# Designing a minibinder against the ParE toxin

The binder covers a mostly helical surface of ParE, the toxin of a type II toxin-antitoxin system (parDE) from Alphaproteobacteria. Alanines and other nonpolar residues form a strip along one helix, bordered by threonines and charged side chains.

Target sequence: MAKLIVSPQAELDTATIVAMLTDTAGTSVAERYRRDFEELFERFTKFPTSGSPRRSLSRYARIGVVAPYVVIYEHRGETVRIVRVLDGRRNITRKLVRE

Starting minibinder, 79 residues: EEEKLFKFLLRYIRYALRRLARSKKSKSRENREVFKRLDRLFRNMTRYLRSKNTPQSRRQLRELRRERKEFDRIVRRFR

The two are predicted to dock like this:
Amino acid sequence: MAKLIVSPQAELDTATIVAMLTDTAGTSVAERYRRDFEELFERFTKFPTSGSPRRSLSRYARIGVVAPYVVIYEHRGETVRIVRVLDGRRNITRKLVRE
Amino acid sequence: EEEKLFKFLLRYIRYALRRLARSKKSKSRENREVFKRLDRLFRNMTRYLRSKNTPQSRRQLRELRRERKEFDRIVRRFR
Repeated sequence: MAKLIVSPQAELDTATIVAMLTDTAGTSVAERYRRDFEELFERFTKFPTSGSPRRSLSRYARIGVVAPYVVIYEHRGETVRIVRVLDGRRNITRKLVRE
Repeated sequence: EEEKLFKFLLRYIRYALRRLARSKKSKSRENREVFKRLDRLFRNMTRYLRSKNTPQSRRQLRELRRERKEFDRIVRRFR
């Protein structure tokens, strides 16, 4: 299993999404998304290459999905680093990922 | 479920505040974005807890407000 690192920005991305969902869709929906993000991150530690490569973002960048959100991670060596969690309907660029 | 979600979000808030309080890069774009996101998170959580209006949610709101005061103090340091 790879080592999981969740960046401070990705943690805040996730928390912001879950807080918004609590307000707009209710606690049941928000808890389901919180769990789905956690499970996807765990899956990347077991299957680090399961996400689609996205070399336009970086050499090691890969993408997984908790619809409609995109989880951007990097797999390098024995480490999986969750970089950002963003609304997949946005135009996802290097600049946006690095904000 | 409610308690687990609240503790998840509160733990992240405390972590983020600790990191910001120790940061020496007050004018960085990264820190300004974190300030904006935390402010939004505090507002969203406050609205949610007010709507619940239970003894538990009132206790949670008091805890959240203490963290909000710390956030406001940190923001003033970095202006």

From binder helix 1, L5, L9 and Y12 cover the stretch between target E11 and T22. From binder helix 2, L41 rests on target A15, while R37 and R47 form salt bridges with target D13 and D23, respectively.

All structures and outcomes here come from computed predictions, not from measurements. Each variant is made from, and compared with, the best design so far, called the working design.

## 1. E33N

E33N is predicted to be tolerated, with no real gain. Binder E33, in helix 2, lies near the like charge of target E99, whereas asparagine has no stable partner. Any relief from repulsion may be offset by the loss of binder Y12's hydrogen bonds to the target backbone. The edit is not kept.

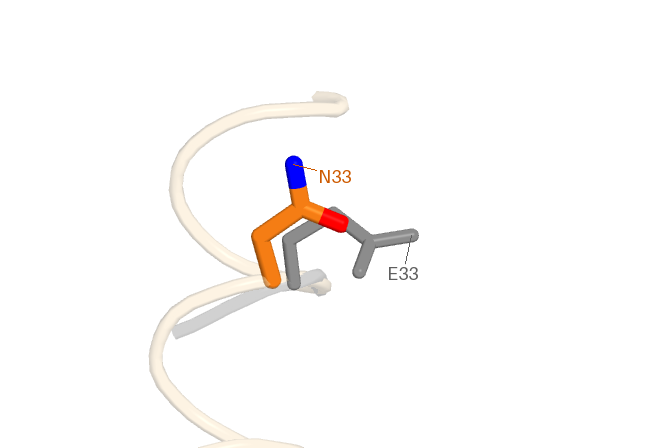
E33N, with the old binder laid onto the new pose, the old side chain gray and the new one orange; target residues, blue in close-ups, are too distant to appear. Each close-up shows one of several predicted models, with close polar atoms joined by dashes; the text follows the consensus of the predictions, so the two can differ.

## 2. L41I

With L41I, predicted affinity increases greatly. Leucine at this helix 2 position touches only target A15, while isoleucine also reaches T16 and A19. Branching nearer the backbone probably fits these small residues better. Binder F8 and L9 also gain contact with target V18. This variant becomes the working design.

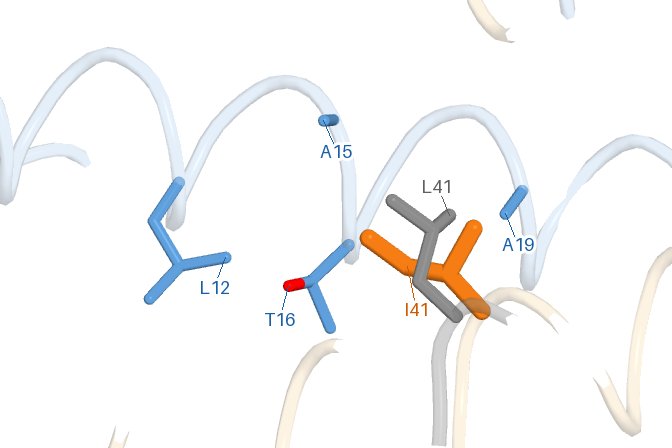
L41I beside target L12, A15, T16 and A19.

## 3. I41V

The predicted effect of I41V is strongly negative. Valine still meets target A15, T16 and A19, so its partners alone do not explain the drop. Being a carbon shorter, it may fill the space less well, and binder R37 loses its hydrogen bond to target T16. Isoleucine stays.

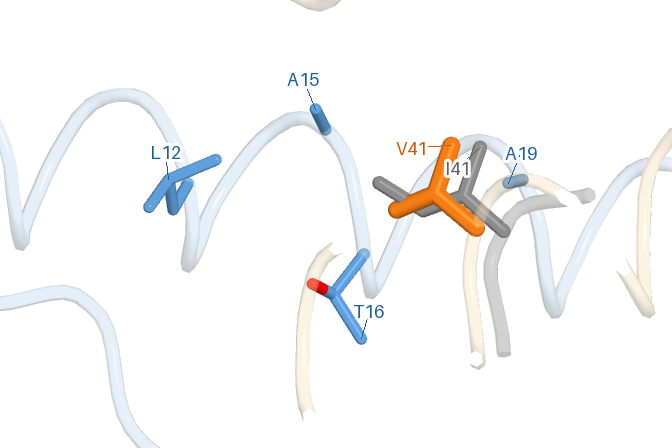
I41V with target L12, A15, T16 and A19.

## 4. E2L

E2L is predicted to be damaging. Binder E2, at the start of helix 1, lies against target T27, but leucine finds no lasting contact. The binder shifts, and its L5 leaves target V18 and T22. Glutamate may help seat this end of the helix, and it is retained.

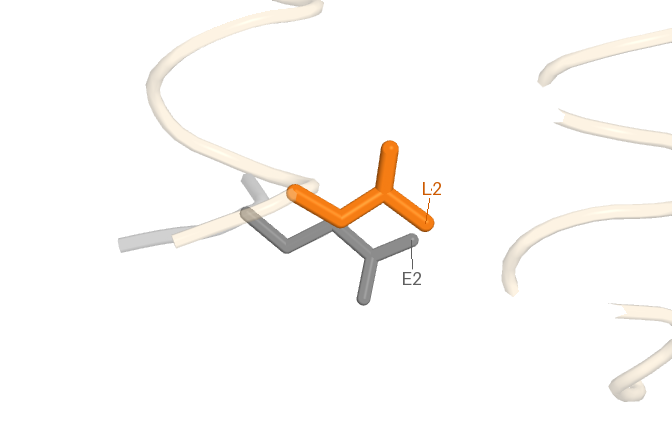
E2L, with the old binder laid onto the new pose and no target residue near enough to draw.

## 5. E1M

Predicted affinity decreases with E1M. In the binder's terminal loop, E1 rests against target E31, whereas methionine only grazes target T22 and T27. Binder E2 and L5 lose contacts too, suggesting that the edit unsettles the adjoining helix. It is not carried forward.

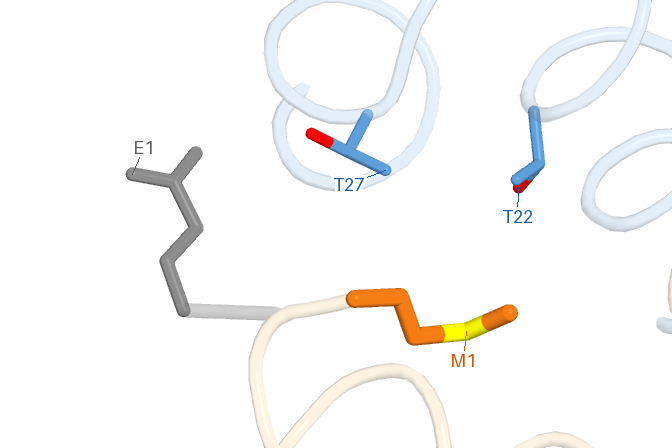
E1M near target T22 and T27, with the old binder overlaid on the new pose.

## 6. I41Y

I41Y is predicted to be severely damaging. Isoleucine sits closely against target A15, T16 and A19, and with tyrosine the binder cannot be placed reliably. A plausible reading is that the ring is too large for the space between the helices. The working design is unchanged.

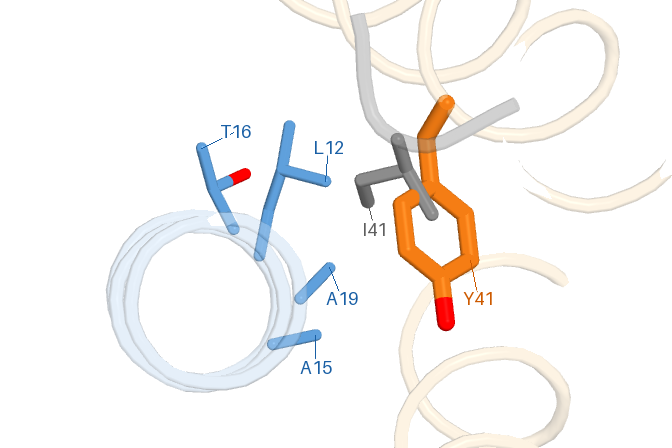
I41Y alongside target L12, A15, T16 and A19.

## 7. Y48R

For Y48R, predicted affinity decreases sharply. Binder Y48, in helix 2, lies across target T22, D23 and T27. Arginine brings a long, charged side chain to that spot, but the variant's binding position is too uncertain to show what goes amiss. The edit is dropped.

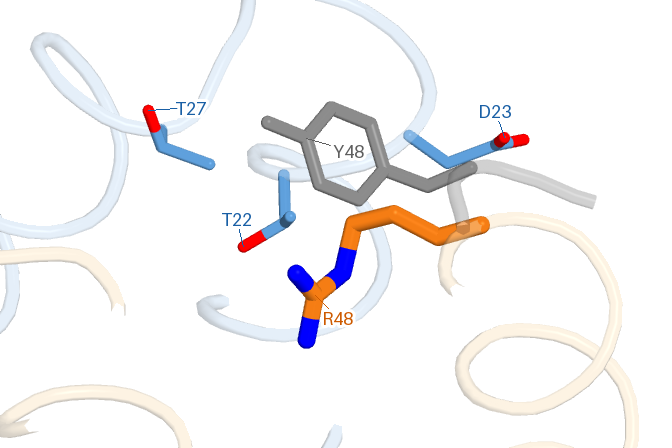
Y48R with target T22, D23 and T27.

## 8. N44E

N44E has a negative predicted effect. In helix 2, binder N44 contacts target A19, M20 and D23. With glutamate the binder moves, and the new side chain merely brushes target T22, G26 and T27. Extra length or repulsion from target D23 could be responsible. Asparagine remains.

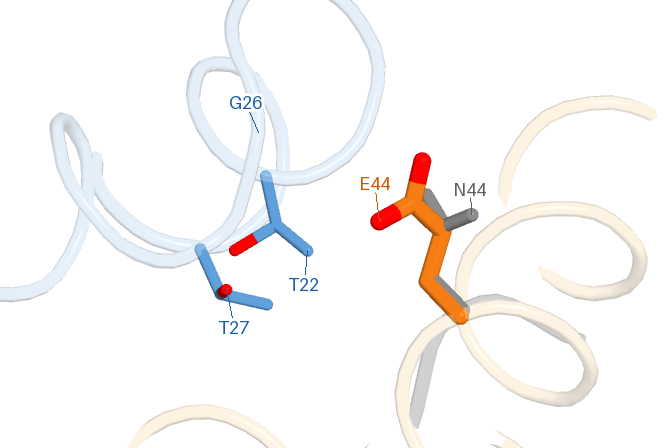
N44E near target T22, G26 and T27, with the old binder overlaid on the new pose.

## 9. R37W

R37W is predicted to be highly damaging. Binder R37, in helix 2, lies on target L12, pairs with the charge of D13 and hydrogen-bonds to T16. The tryptophan variant has no dependable docked arrangement, perhaps because a bulky, neutral ring cannot replace the salt bridge. It is set aside.

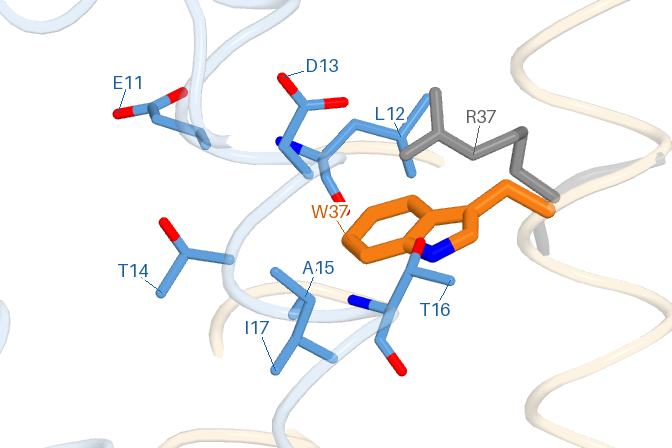
R37W with target residues E11 through I17, the variant laid onto the earlier design's pose.

## 10. Y48F

Predicted affinity decreases with Y48F. Without the hydroxyl, the ring keeps contact with target T27 but leaves T22 and D23. Binder L5 also comes away from target V18 and T22, so the cost may be spread across the interface. The edit is not adopted.

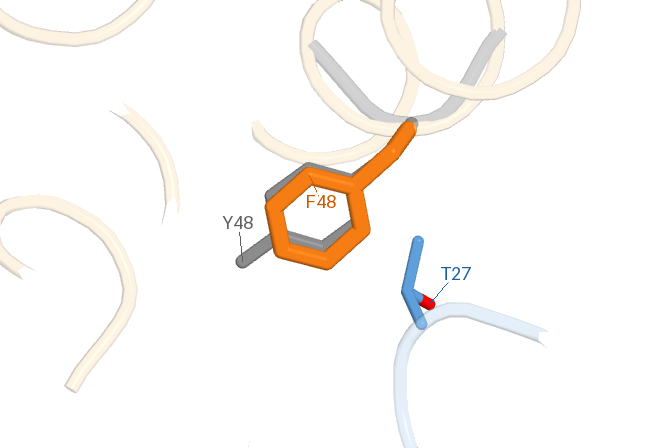
Y48F beside target T27, with the old binder overlaid on the new pose.

## 11. R37K

R37K is predicted to be tolerated. Lysine preserves the contact with target L12 and the salt bridge to D13, though not the hydrogen bond to T16. Taken with R37W, this suggests that a flexible, positive side chain matters more than that hydrogen bond. With no clear gain, the working design keeps arginine.

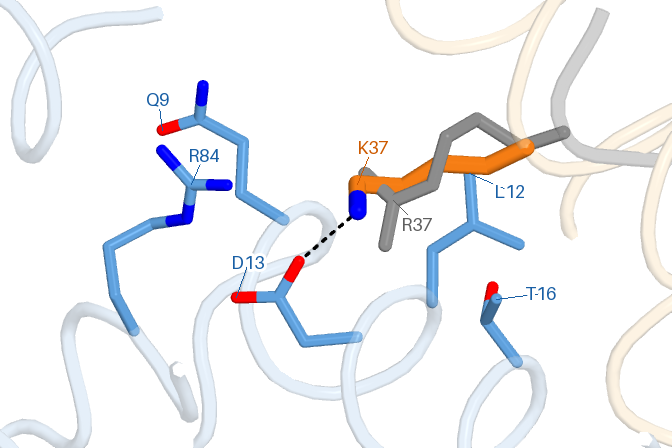
R37K among target Q9, L12, D13, T16 and R84.

## 12. M45Y

M45Y has a strongly negative predicted effect. Binder M45, a turn beyond I41 in helix 2, nestles against target A19 and T22. With tyrosine, no trustworthy placement emerges. Flexible methionine may adapt to a gap that a rigid ring cannot enter, and it stays.

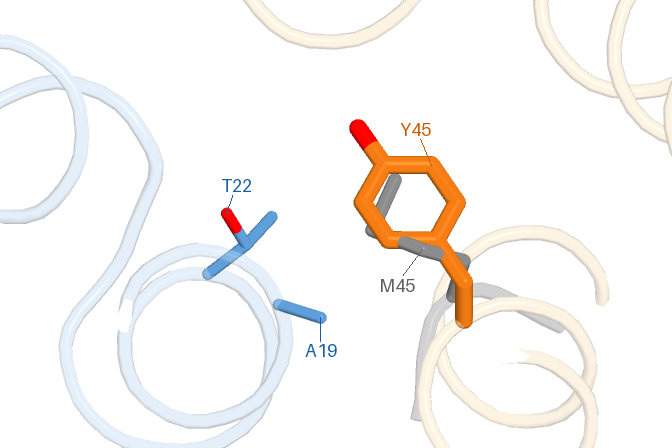
M45Y next to target A19 and T22.

## 13. N44R

N44R is predicted to be damaging. Arginine might be expected to pair with target D23, yet it only skims D23 and T24 and gives up asparagine's contacts with target A19 and M20. Since longer side chains of either charge fare worse, compact size probably matters here. Binder N44 is kept.

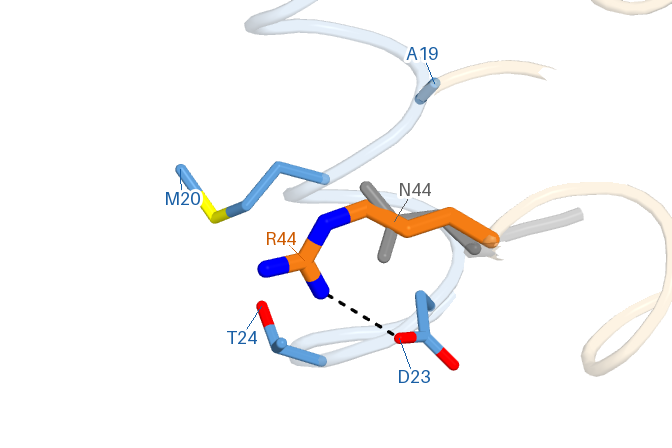
N44R with target A19, M20, D23 and T24.

## 14. Y48L

With Y48L, predicted affinity decreases steeply. Leucine holds on to target T22 but not D23 or T27, and binder E2, R37 and N44 lose interactions as well. Its branched shape may disturb how the helices settle on the target. The variant is discarded.

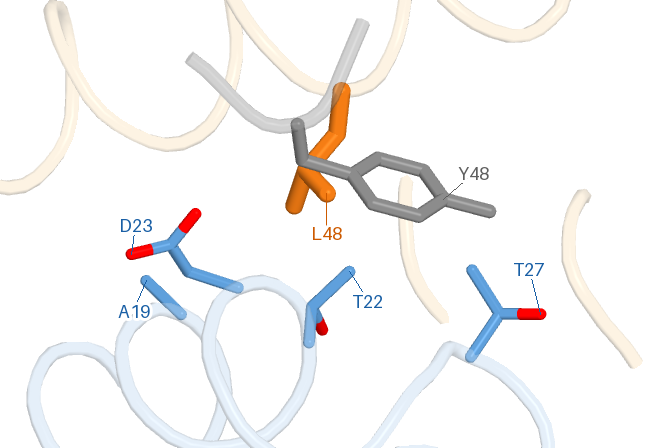
Y48L beside target A19, T22, D23 and T27.

## 15. I41S

The predicted effect of I41S is severely negative. Serine is small and polar, and probably cannot cover target A15, T16 and A19 as isoleucine does, although the modelled complex is too uncertain to read its contacts. Isoleucine stays, apparently suiting this site in both size and shape.

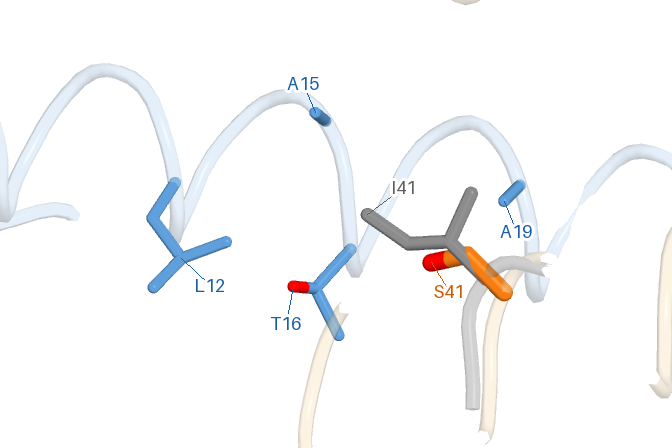
I41S with target L12, A15, T16 and A19, the variant laid onto the earlier design's pose.

## 16. E1Q

E1Q is predicted to be damaging. Glutamine retains only a faint contact with target E31, and the binder shifts, taking its E2 and L5 off target T27 and V18, respectively. Removing a negative charge beside a glutamate would ordinarily seem helpful, so local chemistry does not explain the result. Binder E1 remains.

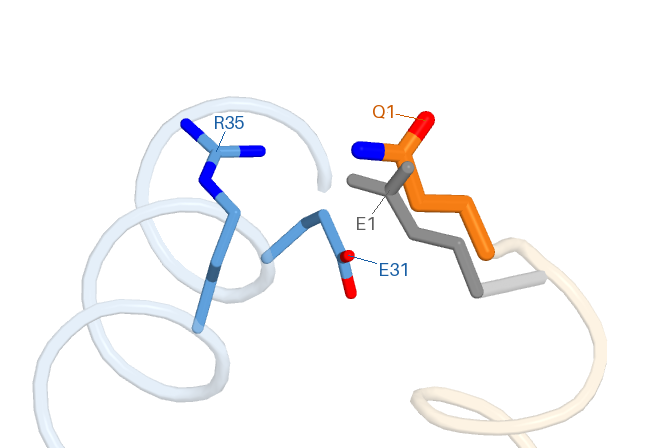
E1Q near target E31 and R35, with the old binder overlaid on the new pose.

## 17. Y48A

Y48A is predicted to be highly advantageous. Where tyrosine spans target T22, D23 and T27, alanine touches just T22. Leucine has that same partner and fares poorly, so the contacts do not account for the gain. One possibility is that a very small side chain lets helix 2 settle more comfortably. This variant becomes the working design.

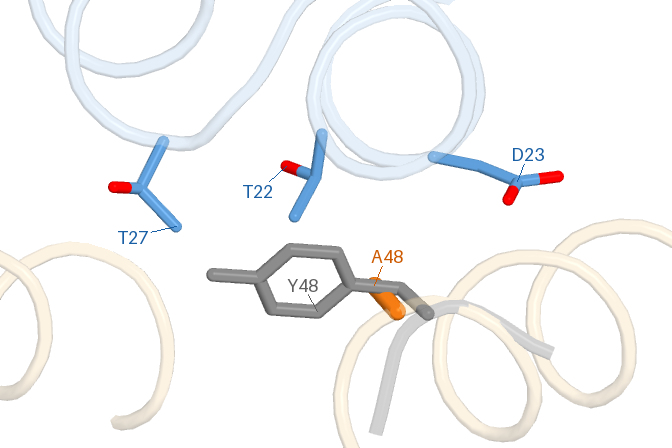
Y48A with target T22, D23 and T27.

## 18. F8W

Predicted affinity increases with F8W. In helix 1, binder F8 contacts target V18 and R34, and tryptophan keeps these while extending to T14 and A15. The broader ring probably buries more of the target helix, outweighing binder L5's lost contacts with target T22 and A30. The edit joins the working design.

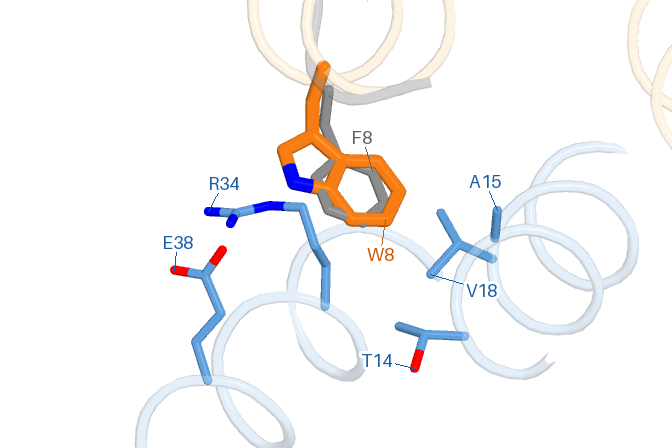
F8W among target T14, A15, V18, R34 and E38.

## 19. E2R

E2R has a strongly negative predicted effect. Arginine, like leucine, fails to maintain glutamate's contact with target T27, and binder N44 loses a hydrogen bond to target D23. Negative charge generally stabilizes the start of a helix, which could explain why reversing it costs more than removing it. Glutamate is kept.

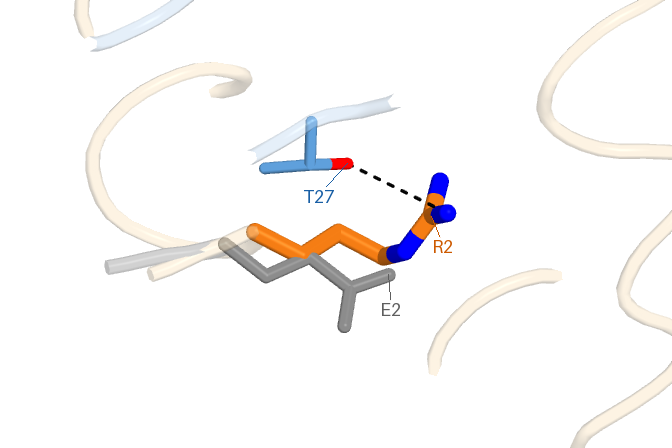
E2R beside target T27.

## What the target wants from a binder

The best design overall is L41I/Y48A/F8W, with a confidently modelled interface and much higher predicted affinity than the start.

Final sequence: EEEKLFKWLLRYIRYALRRLARSKKSKSRENREVFKRLDRIFRNMTRALRSKNTPQSRRQLRELRRERKEFDRIVRRFR

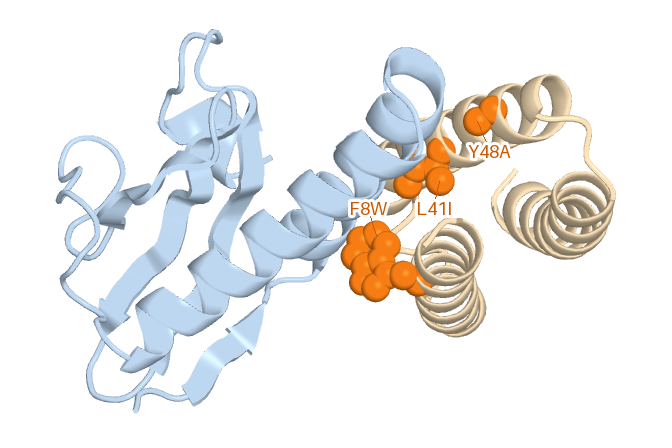
The whole final complex, with the target pale blue, the binder pale orange and the side chains from L41I/Y48A/F8W as orange spheres.

The predictions favor closely fitted nonpolar side chains over target A15, V18 and A19. Binder helix 1 has room for a large aromatic, W8, alongside L5, L9 and Y12, which are not varied here. Helix 2 appears less accepting of bulk: it does best with isoleucine at 41, compact, polar asparagine at 44, flexible methionine at 45 and small alanine at 48.

Around that core, the predictions favor arginine or lysine at binder position 37 to pair with target D13, and glutamate at binder positions 1 and 2. The salt bridge from binder R47 to target D23 persists, though its contribution is untested.

The predictions argue against tryptophan at binder position 37, tyrosine at 41 or 45, smaller side chains at 41, long charged ones at 44, and arginine, leucine or phenylalanine at 48. On this surface, the fit of a side chain seems a better guide than how much of the target it touches.